Mutating a nanobody against a phage gp6-like head-tail connector protein

The target, a phage gp6-like head-tail connector protein from Dysgonomonas: MSKISTIEQIEALFMPTAFEIVKKQNPDIDDIDALSLSWKILWSASDLYDEAIENGQTESQALSIAFDLFSNTYQSIAS

The starting binder, a nanobody numbered sequentially along its chain: QVKLEESGGGLVQAGGSLRLSCAASGSTSSINSMGWFRQAPGKEREFVADIILSRGKTYYADSVKGRFTIYRDNYKNTVYLQMNSLKPEDTAVYYCNAFDLPAIRQYWGQGTQVTVSS

Modelled complex:
């Protein structure tokens, strides 16, 4: 499988998931507001990645921290 | 609960400037980011700018890059939108928005009208 840049990887893999989470939590939300909230989740993940890199963690560790945002969020909603 | 209180809107000539303010109060400890959206009559609400409060990372819509600047105060409970080189197309109701990361929830202000005359 070809490698994708970290920002593109986060967007491509997790934007549909973020949108699904938002729609599940807010069934009556319109698409523009759902998209805005989805981007806020992705920007938060990107910031967690950048913070981890600044703290001296590896790219793999930083990516794992960013992806844990979605894993923890999904578990919270599914309960 | 989070309450958002906007101010700073008004009427301005094209080429002019305004600064919007939004103060967050209530249970604000989990607010991750704050920003601005706008809605013109007959159009959908659109993203304008956002700032991650802890680290100051900013995001802008392409239509406002280079003209608008979002920034936060030292307490991270108030954000500002400095709007320069205003155009009639910027006319809209501007809504403050706050994002609660742990709850995956957003809050909206009441909106403040910005009108740019040609």
């Amino acid at each position: 499988m070809s490698k994708i840049s970290t920002i593109e990887q986060i967007e491509a893999l997790f934007m549909p998931t973020a949108f699904e989470i938002v729609k599940k939590q807010n069934p009556d939300i319109d698409d523009i507001d759902a998209l805005s909230l989805s981007w806020k989740i992705l920007w938060s993940a990107s910031d967690l990645y950048d913070e981890a890199i600044e703290n001296g963690q590896t790219e793999s560790q930083a990516l794992s921290i960013a992806f844990d945002l979605f894993s923890n969020t999904y578990q919270s909603i599914a309960s | 609960q989070v309450k958002l209180e906007e101010s700073g809107g008004g009427l301005v000539q094209a080429g002019g400037s305004l600064r919007l303010s939004c103060a967050a109060s209530g249970s604000t400890s989990s607010i991750n980011s704050m920003g601005w959206f706008r809605q013109a009559p007959g159009k959908e609400r659109e993203f304008v700018a956002d700032i991650i409060l802890s680290r100051g990372k900013t995001y802008y819509a392409d239509s406002v890059k280079g003209r608008f600047t979002i920034y936060r105060d030292n307490y991270k409970n108030t954000v500002y939108l400095q709007m320069n080189s205003l155009k009639p197309e910027d006319t809209a109701v501007y809504y403050c928005n706050a994002f609660d990361l742990p709850a995956i929830r957003q809050y909206w202000g009441q909106g403040t009208q910005v009108t740019v005359s040609s």

The site was almost entirely helical, with target K40 and W43 in the middle, acidic D47, D50, E51 and E54 to one side, and a largely hydrophobic surface including I21, V22, L37 and I41 to the other. All structures and effects here were computed by predicting and scoring the interface, and none was measured. Each mutant was built on and compared with the best binder so far, the template, which changed only when a mutant beat it.

S33R replaced a CDR1 serine that only grazed target K40. Introduced into the binder, it gave a severely compromised predicted affinity. The arginine could not be placed with confidence, but a long cation may have been crowded or repelled beside that lysine.

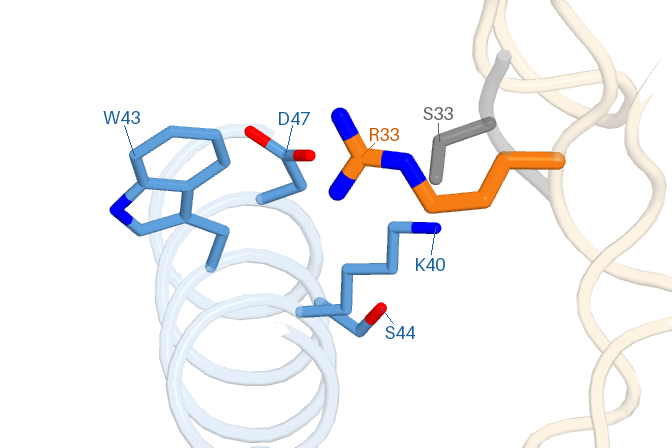
S33R near target K40, W43, S44 and D47, with the old side chain gray, the new one orange and target residues blue. Throughout, dashed lines are the polar contacts of just the one model drawn; some don't hold up in repeat predictions, and the text doesn't count them.

I104V shortened a CDR3 isoleucine that lay against target Q25, I41 and T73. Against the template, it likely won on binding, and it was carried forward. The valine met target I21, V22 and Q25, and its backbone hydrogen-bonded to N26. Losing a methyl group perhaps let the loop settle closer there.

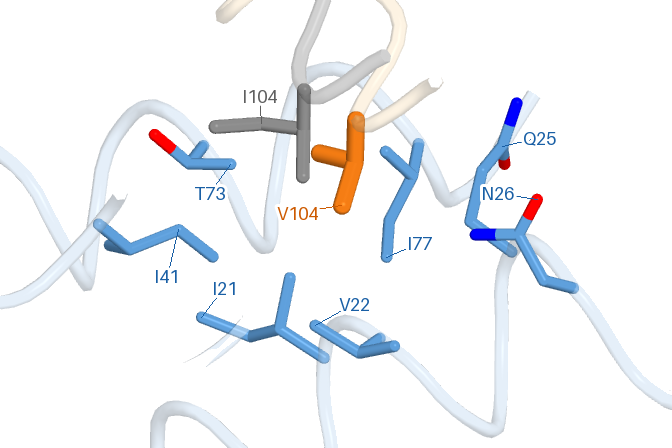
I104V with target I21, V22, Q25, N26, I41 and T73.

N32Y and K57R changed a CDR1 asparagine hydrogen-bonded to target S44 and a CDR2 lysine that by now only brushed target D47. From what the model said, the pair likely diminished binding greatly. The tyrosine hydrogen-bonded to target D47 and the arginine formed a salt bridge with target D50, while binder F37 left target K40. The added bulk may have shifted the binder, though neither mutation could be blamed alone.

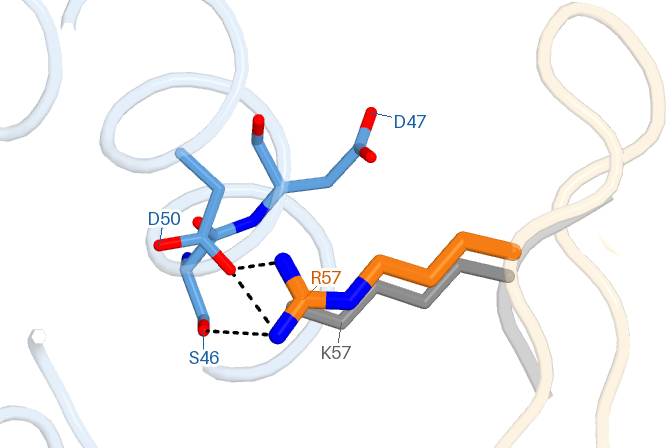
K57R with target S46, D47 and D50.

F99E and V104F altered CDR3, where the phenylalanine rested on target L37, K40 and I41 and the valine on I21, V22 and Q25. Together they gave a badly compromised predicted affinity. The glutamate hydrogen-bonded to target I41 and S44, and the new ring reached L69 and F70. Burying a carboxylate or wedging in a ring could each have outweighed those gains.

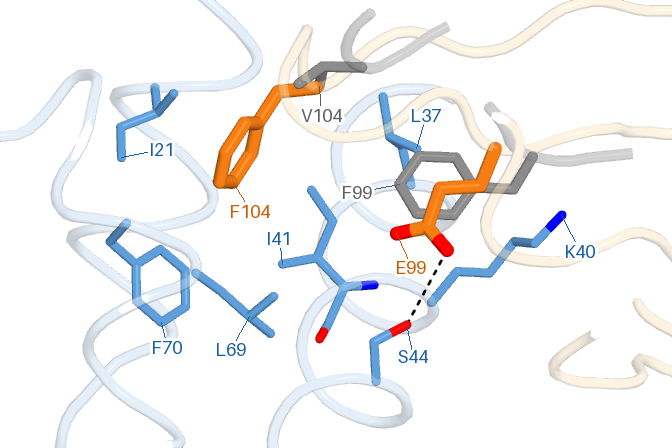
F99E and V104F with target I21, L37, K40, I41, L69 and F70.

I52V trimmed a CDR2 isoleucine that sat against target W43 and D47. It likely lost to the template on binding. The valine hardly reached either residue, so the missing methyl group had probably supplied useful packing.

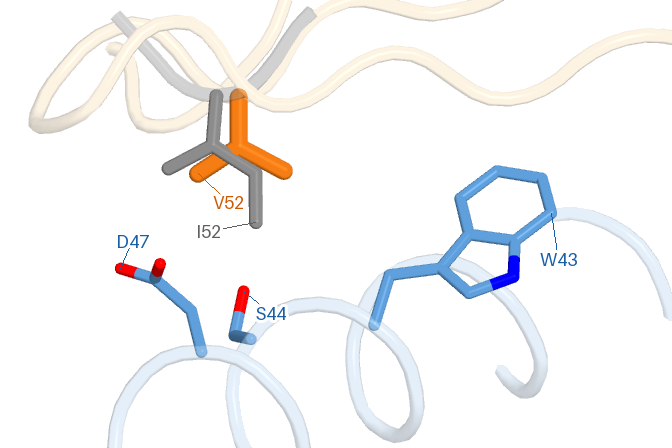
I52V with target W43, S44 and D47.

D50E lengthened the binder's CDR2 aspartate, which paired with target K40 and touched W43. By the model's account, it likely had little effect on binding, and the template stayed. The glutamate kept both interactions, suggesting that charge mattered more than length.

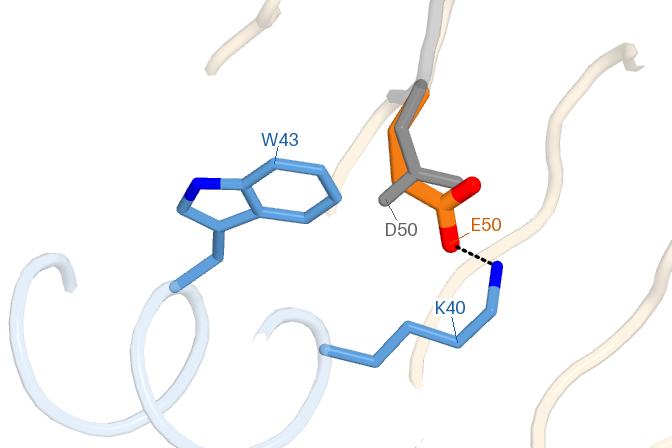
Binder D50E with target K40 and W43.

S33E and F99Y changed the serine at the edge of target K40 and the phenylalanine on target L37, K40 and I41. In the binder, they gave a compromised predicted affinity. The glutamate lay along target K40 and hydrogen-bonded to S44, and the tyrosine kept the ring's partners. Binder F37 lost target K40 and binder A103 lost its bond to target Q25, hinting at a slight displacement.

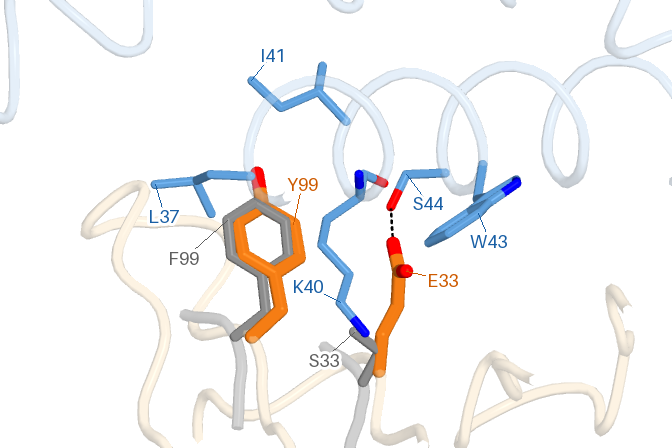
S33E and F99Y with target L37, K40, I41, W43 and S44.

A103K and Q106D replaced a CDR3 alanine whose backbone bonded to target Q25 and a glutamine lying on target L37. Against the template, the pair likely won on binding, and both were kept. The contacts were unchanged and offered no explanation, nor any way to divide the credit.

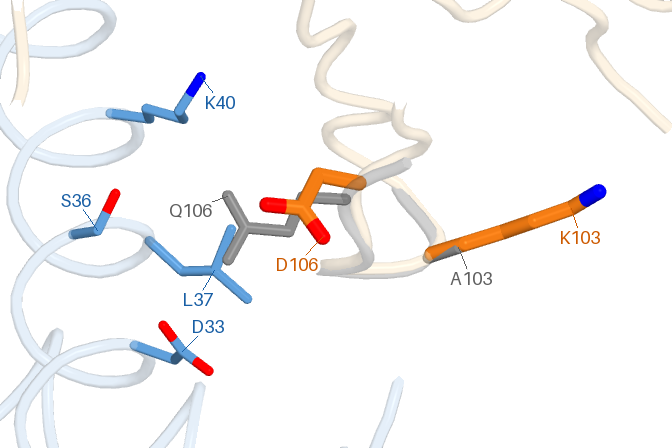
A103K and Q106D, with target D33, S36, L37 and K40.

Y59K and V104I exchanged a CDR2 tyrosine on target W43 and the valine on target I21, V22 and Q25. According to the model, they likely diminished binding. The lysine still touched W43 and the isoleucine also reached target I41, T73 and I77, but framework F37 and R45 lost their hold on the target. Isoleucine had already trailed valine here, so the tyrosine's loss was not necessarily responsible.

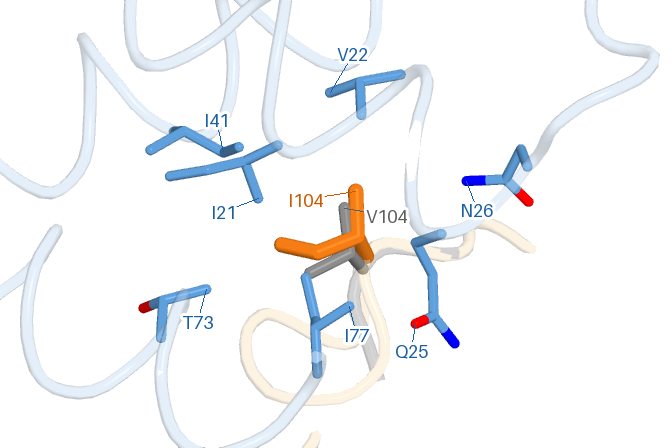
V104I with target I21, V22, Q25, I41, T73 and I77.

I52Y and R55K changed the isoleucine on target W43 and D47 and a CDR2 arginine that formed salt bridges with target D47 and E54. They left the predicted affinity heavily compromised. The tyrosine bonded to the backbone of target K40, while the lysine merely leaned on target E51. The lost salt bridges were a plausible cause, as was the tyrosine's size.

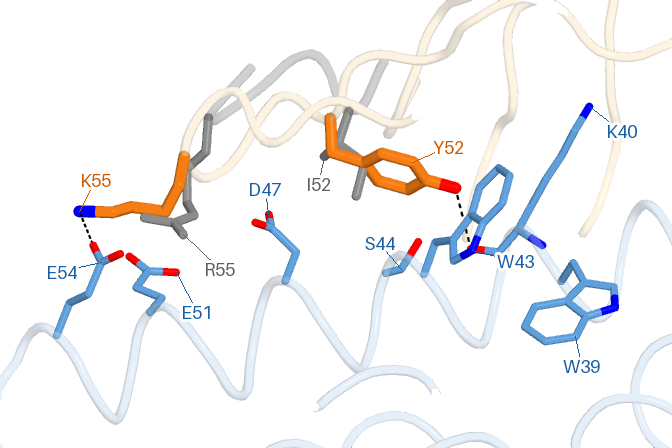
I52Y and R55K with target K40, W43, D47, E51 and E54.

K103L replaced the CDR3 lysine, which held target Q25 through its backbone. Set against the template, it likely lost on binding. The backbone bond survived, so contacts did not explain this; a charged side chain may suit an exposed position on an acidic target better than a greasy one.

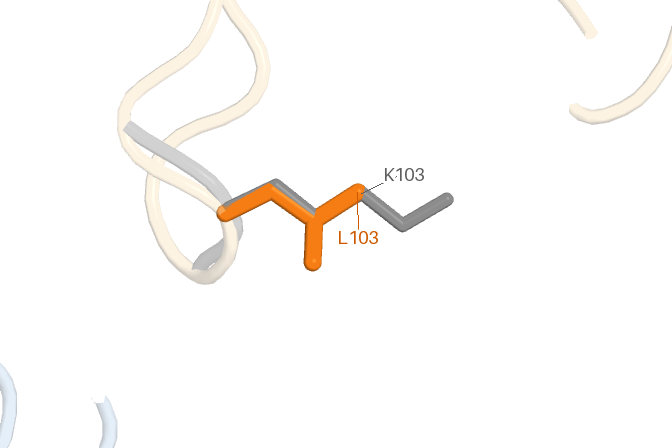
K103L, with no target residue close enough to be drawn.

L101F enlarged a CDR3 leucine that only skimmed target I41, S44 and L69. From what the model said, it likely diminished binding sharply. The ring pressed on target I41, L69 and T73, and may have been too large for the loop to seat properly.

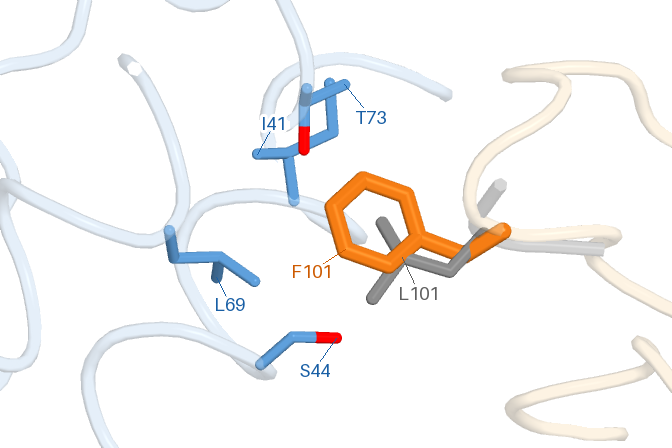
L101F with target I41, S44, L69 and T73.

F99Y, now alone, added a hydroxyl to the ring on target L37, K40 and I41. Introduced into the binder, it gave a severely compromised predicted affinity. The tyrosine lost I41, which suggested that this hydrophobic spot accommodated a polar group poorly.

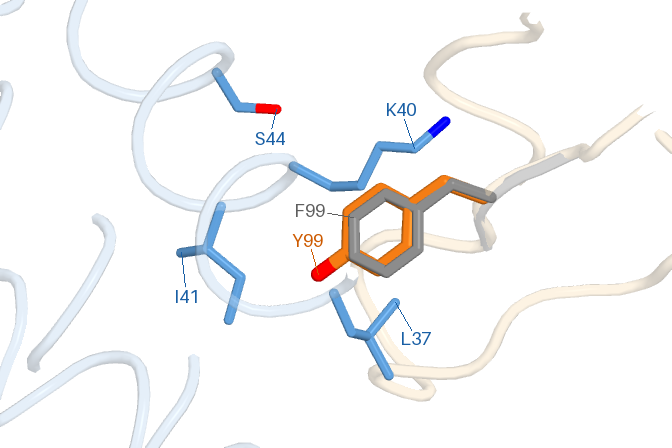
F99Y with target L37, K40, I41 and S44.

R55L removed the arginine that lay on target D47 and E51 and paired with D47 and E54. It likely lost heavily to the template on binding. Leucine kept the packing without the salt bridges, pointing to the charged head as the valuable part.

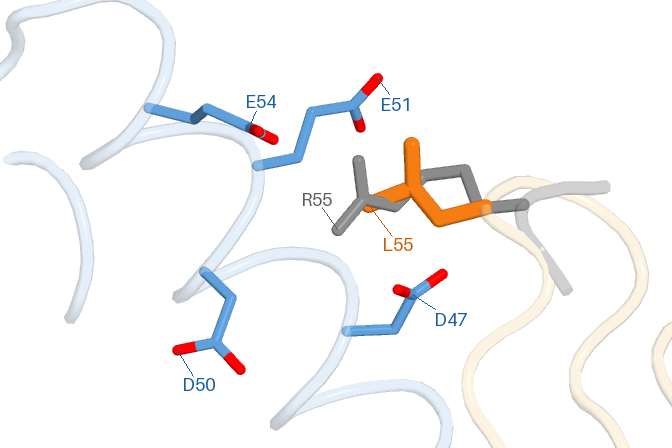
R55L with target D47, D50, E51 and E54.

F99L and V104T changed the ring on target L37, K40 and I41 and the valine on target I21, V22 and Q25. In the model, they likely diminished binding by a wide margin. The leucine missed L37, while the threonine kept the valine's contacts but brought a hydroxyl to them. Either could have weakened the hydrophobic packing.

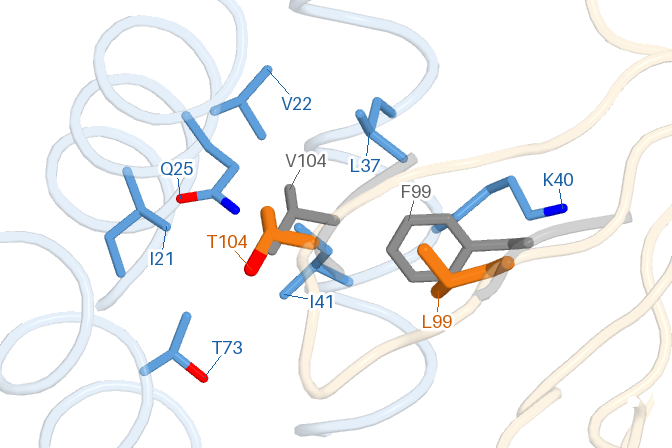
F99L and V104T with target I21, V22, Q25, L37, K40 and I41.

R55N put a short amide in place of the arginine bridging target D47 and E54. The predicted affinity was badly compromised. The asparagine had no reliable modelled position, but like leucine it lacked the charge and reach to pair with those acids.

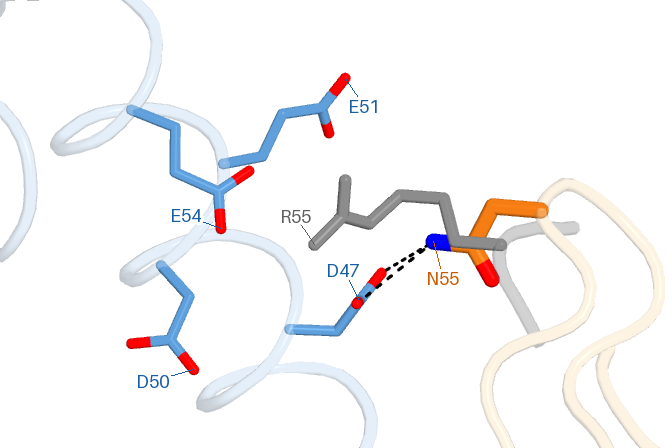
R55N with target D47, D50, E51 and E54.

N32D and S54R changed the asparagine bonded to target S44 and a CDR2 serine with no stable target contact. Against the template, they likely won on binding, and both were carried forward. The aspartate kept the S44 bond, and the arginine formed salt bridges with target D47 and E51. Those were the more obvious source of the gain, although neither mutation was tested alone.

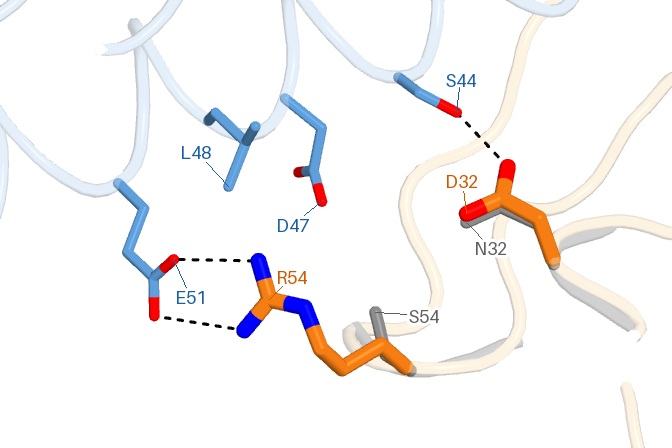
N32D and S54R with target S44, D47, L48 and E51.

D32L replaced the aspartate hydrogen-bonded to target S44. By the model's reckoning, it likely diminished binding. Leucine could only rest against the serine, and binder D50 lost its salt bridge to target K40. A small polar residue seemed the better fit.

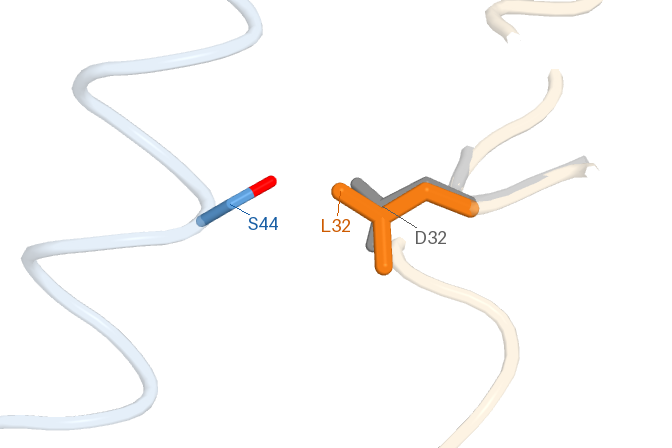
D32L with target S44.

R54K and P102A changed the arginine paired with target D47 and E51 and a CDR3 proline whose backbone bonded to target S76. Together they gave a compromised predicted affinity. The lysine found no lasting partner, and the alanine only grazed target S76 and I77. Lost salt bridges or a looser loop could each have accounted for it.

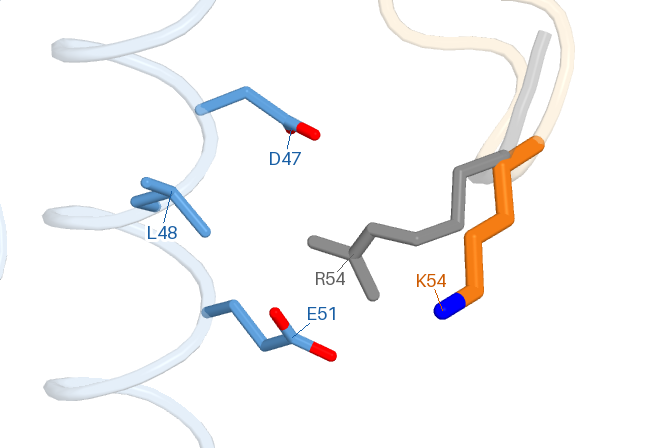
R54K with target D47, L48 and E51.

The best design carried N32D, S54R, A103K, I104V and Q106D. It was predicted to bind far better than the start, with a confidently modelled interface.

Its sequence: QVKLEESGGGLVQAGGSLRLSCAASGSTSSIDSMGWFRQAPGKEREFVADIILRRGKTYYADSVKGRFTIYRDNYKNTVYLQMNSLKPEDTAVYYCNAFDLPKVRDYWGQGTQVTVSS

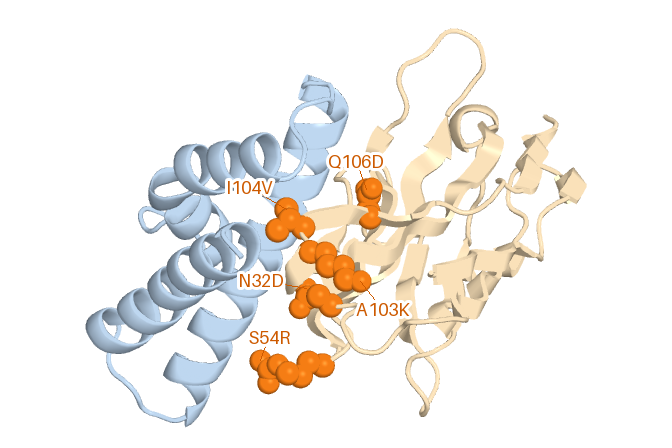
The final complex, with the target pale blue, the binder pale orange and side chains that differ from the start as orange spheres.

The predictions favored arginines at binder positions 54 and 55, facing target D47, E51 and E54; no mutant with lysine at either did as well. In the middle, they favored isoleucine over valine at binder 52 against target W43, and a small polar residue at binder 32 for target S44. Either acid served at binder 50 opposite target K40, while binder 33 did best left as serine.

On the hydrophobic side, they favored an exact fit from the binder's CDR3: phenylalanine at 99 on target L37, K40 and I41, leucine at 101, and valine at 104 on target I21 and V22, with backbone bonds to target Q25, N26 and S76. They argued against extra bulk at 101 or 104, polar groups at 99, leucine at 103, and any assumption that more contacts meant a higher predicted affinity.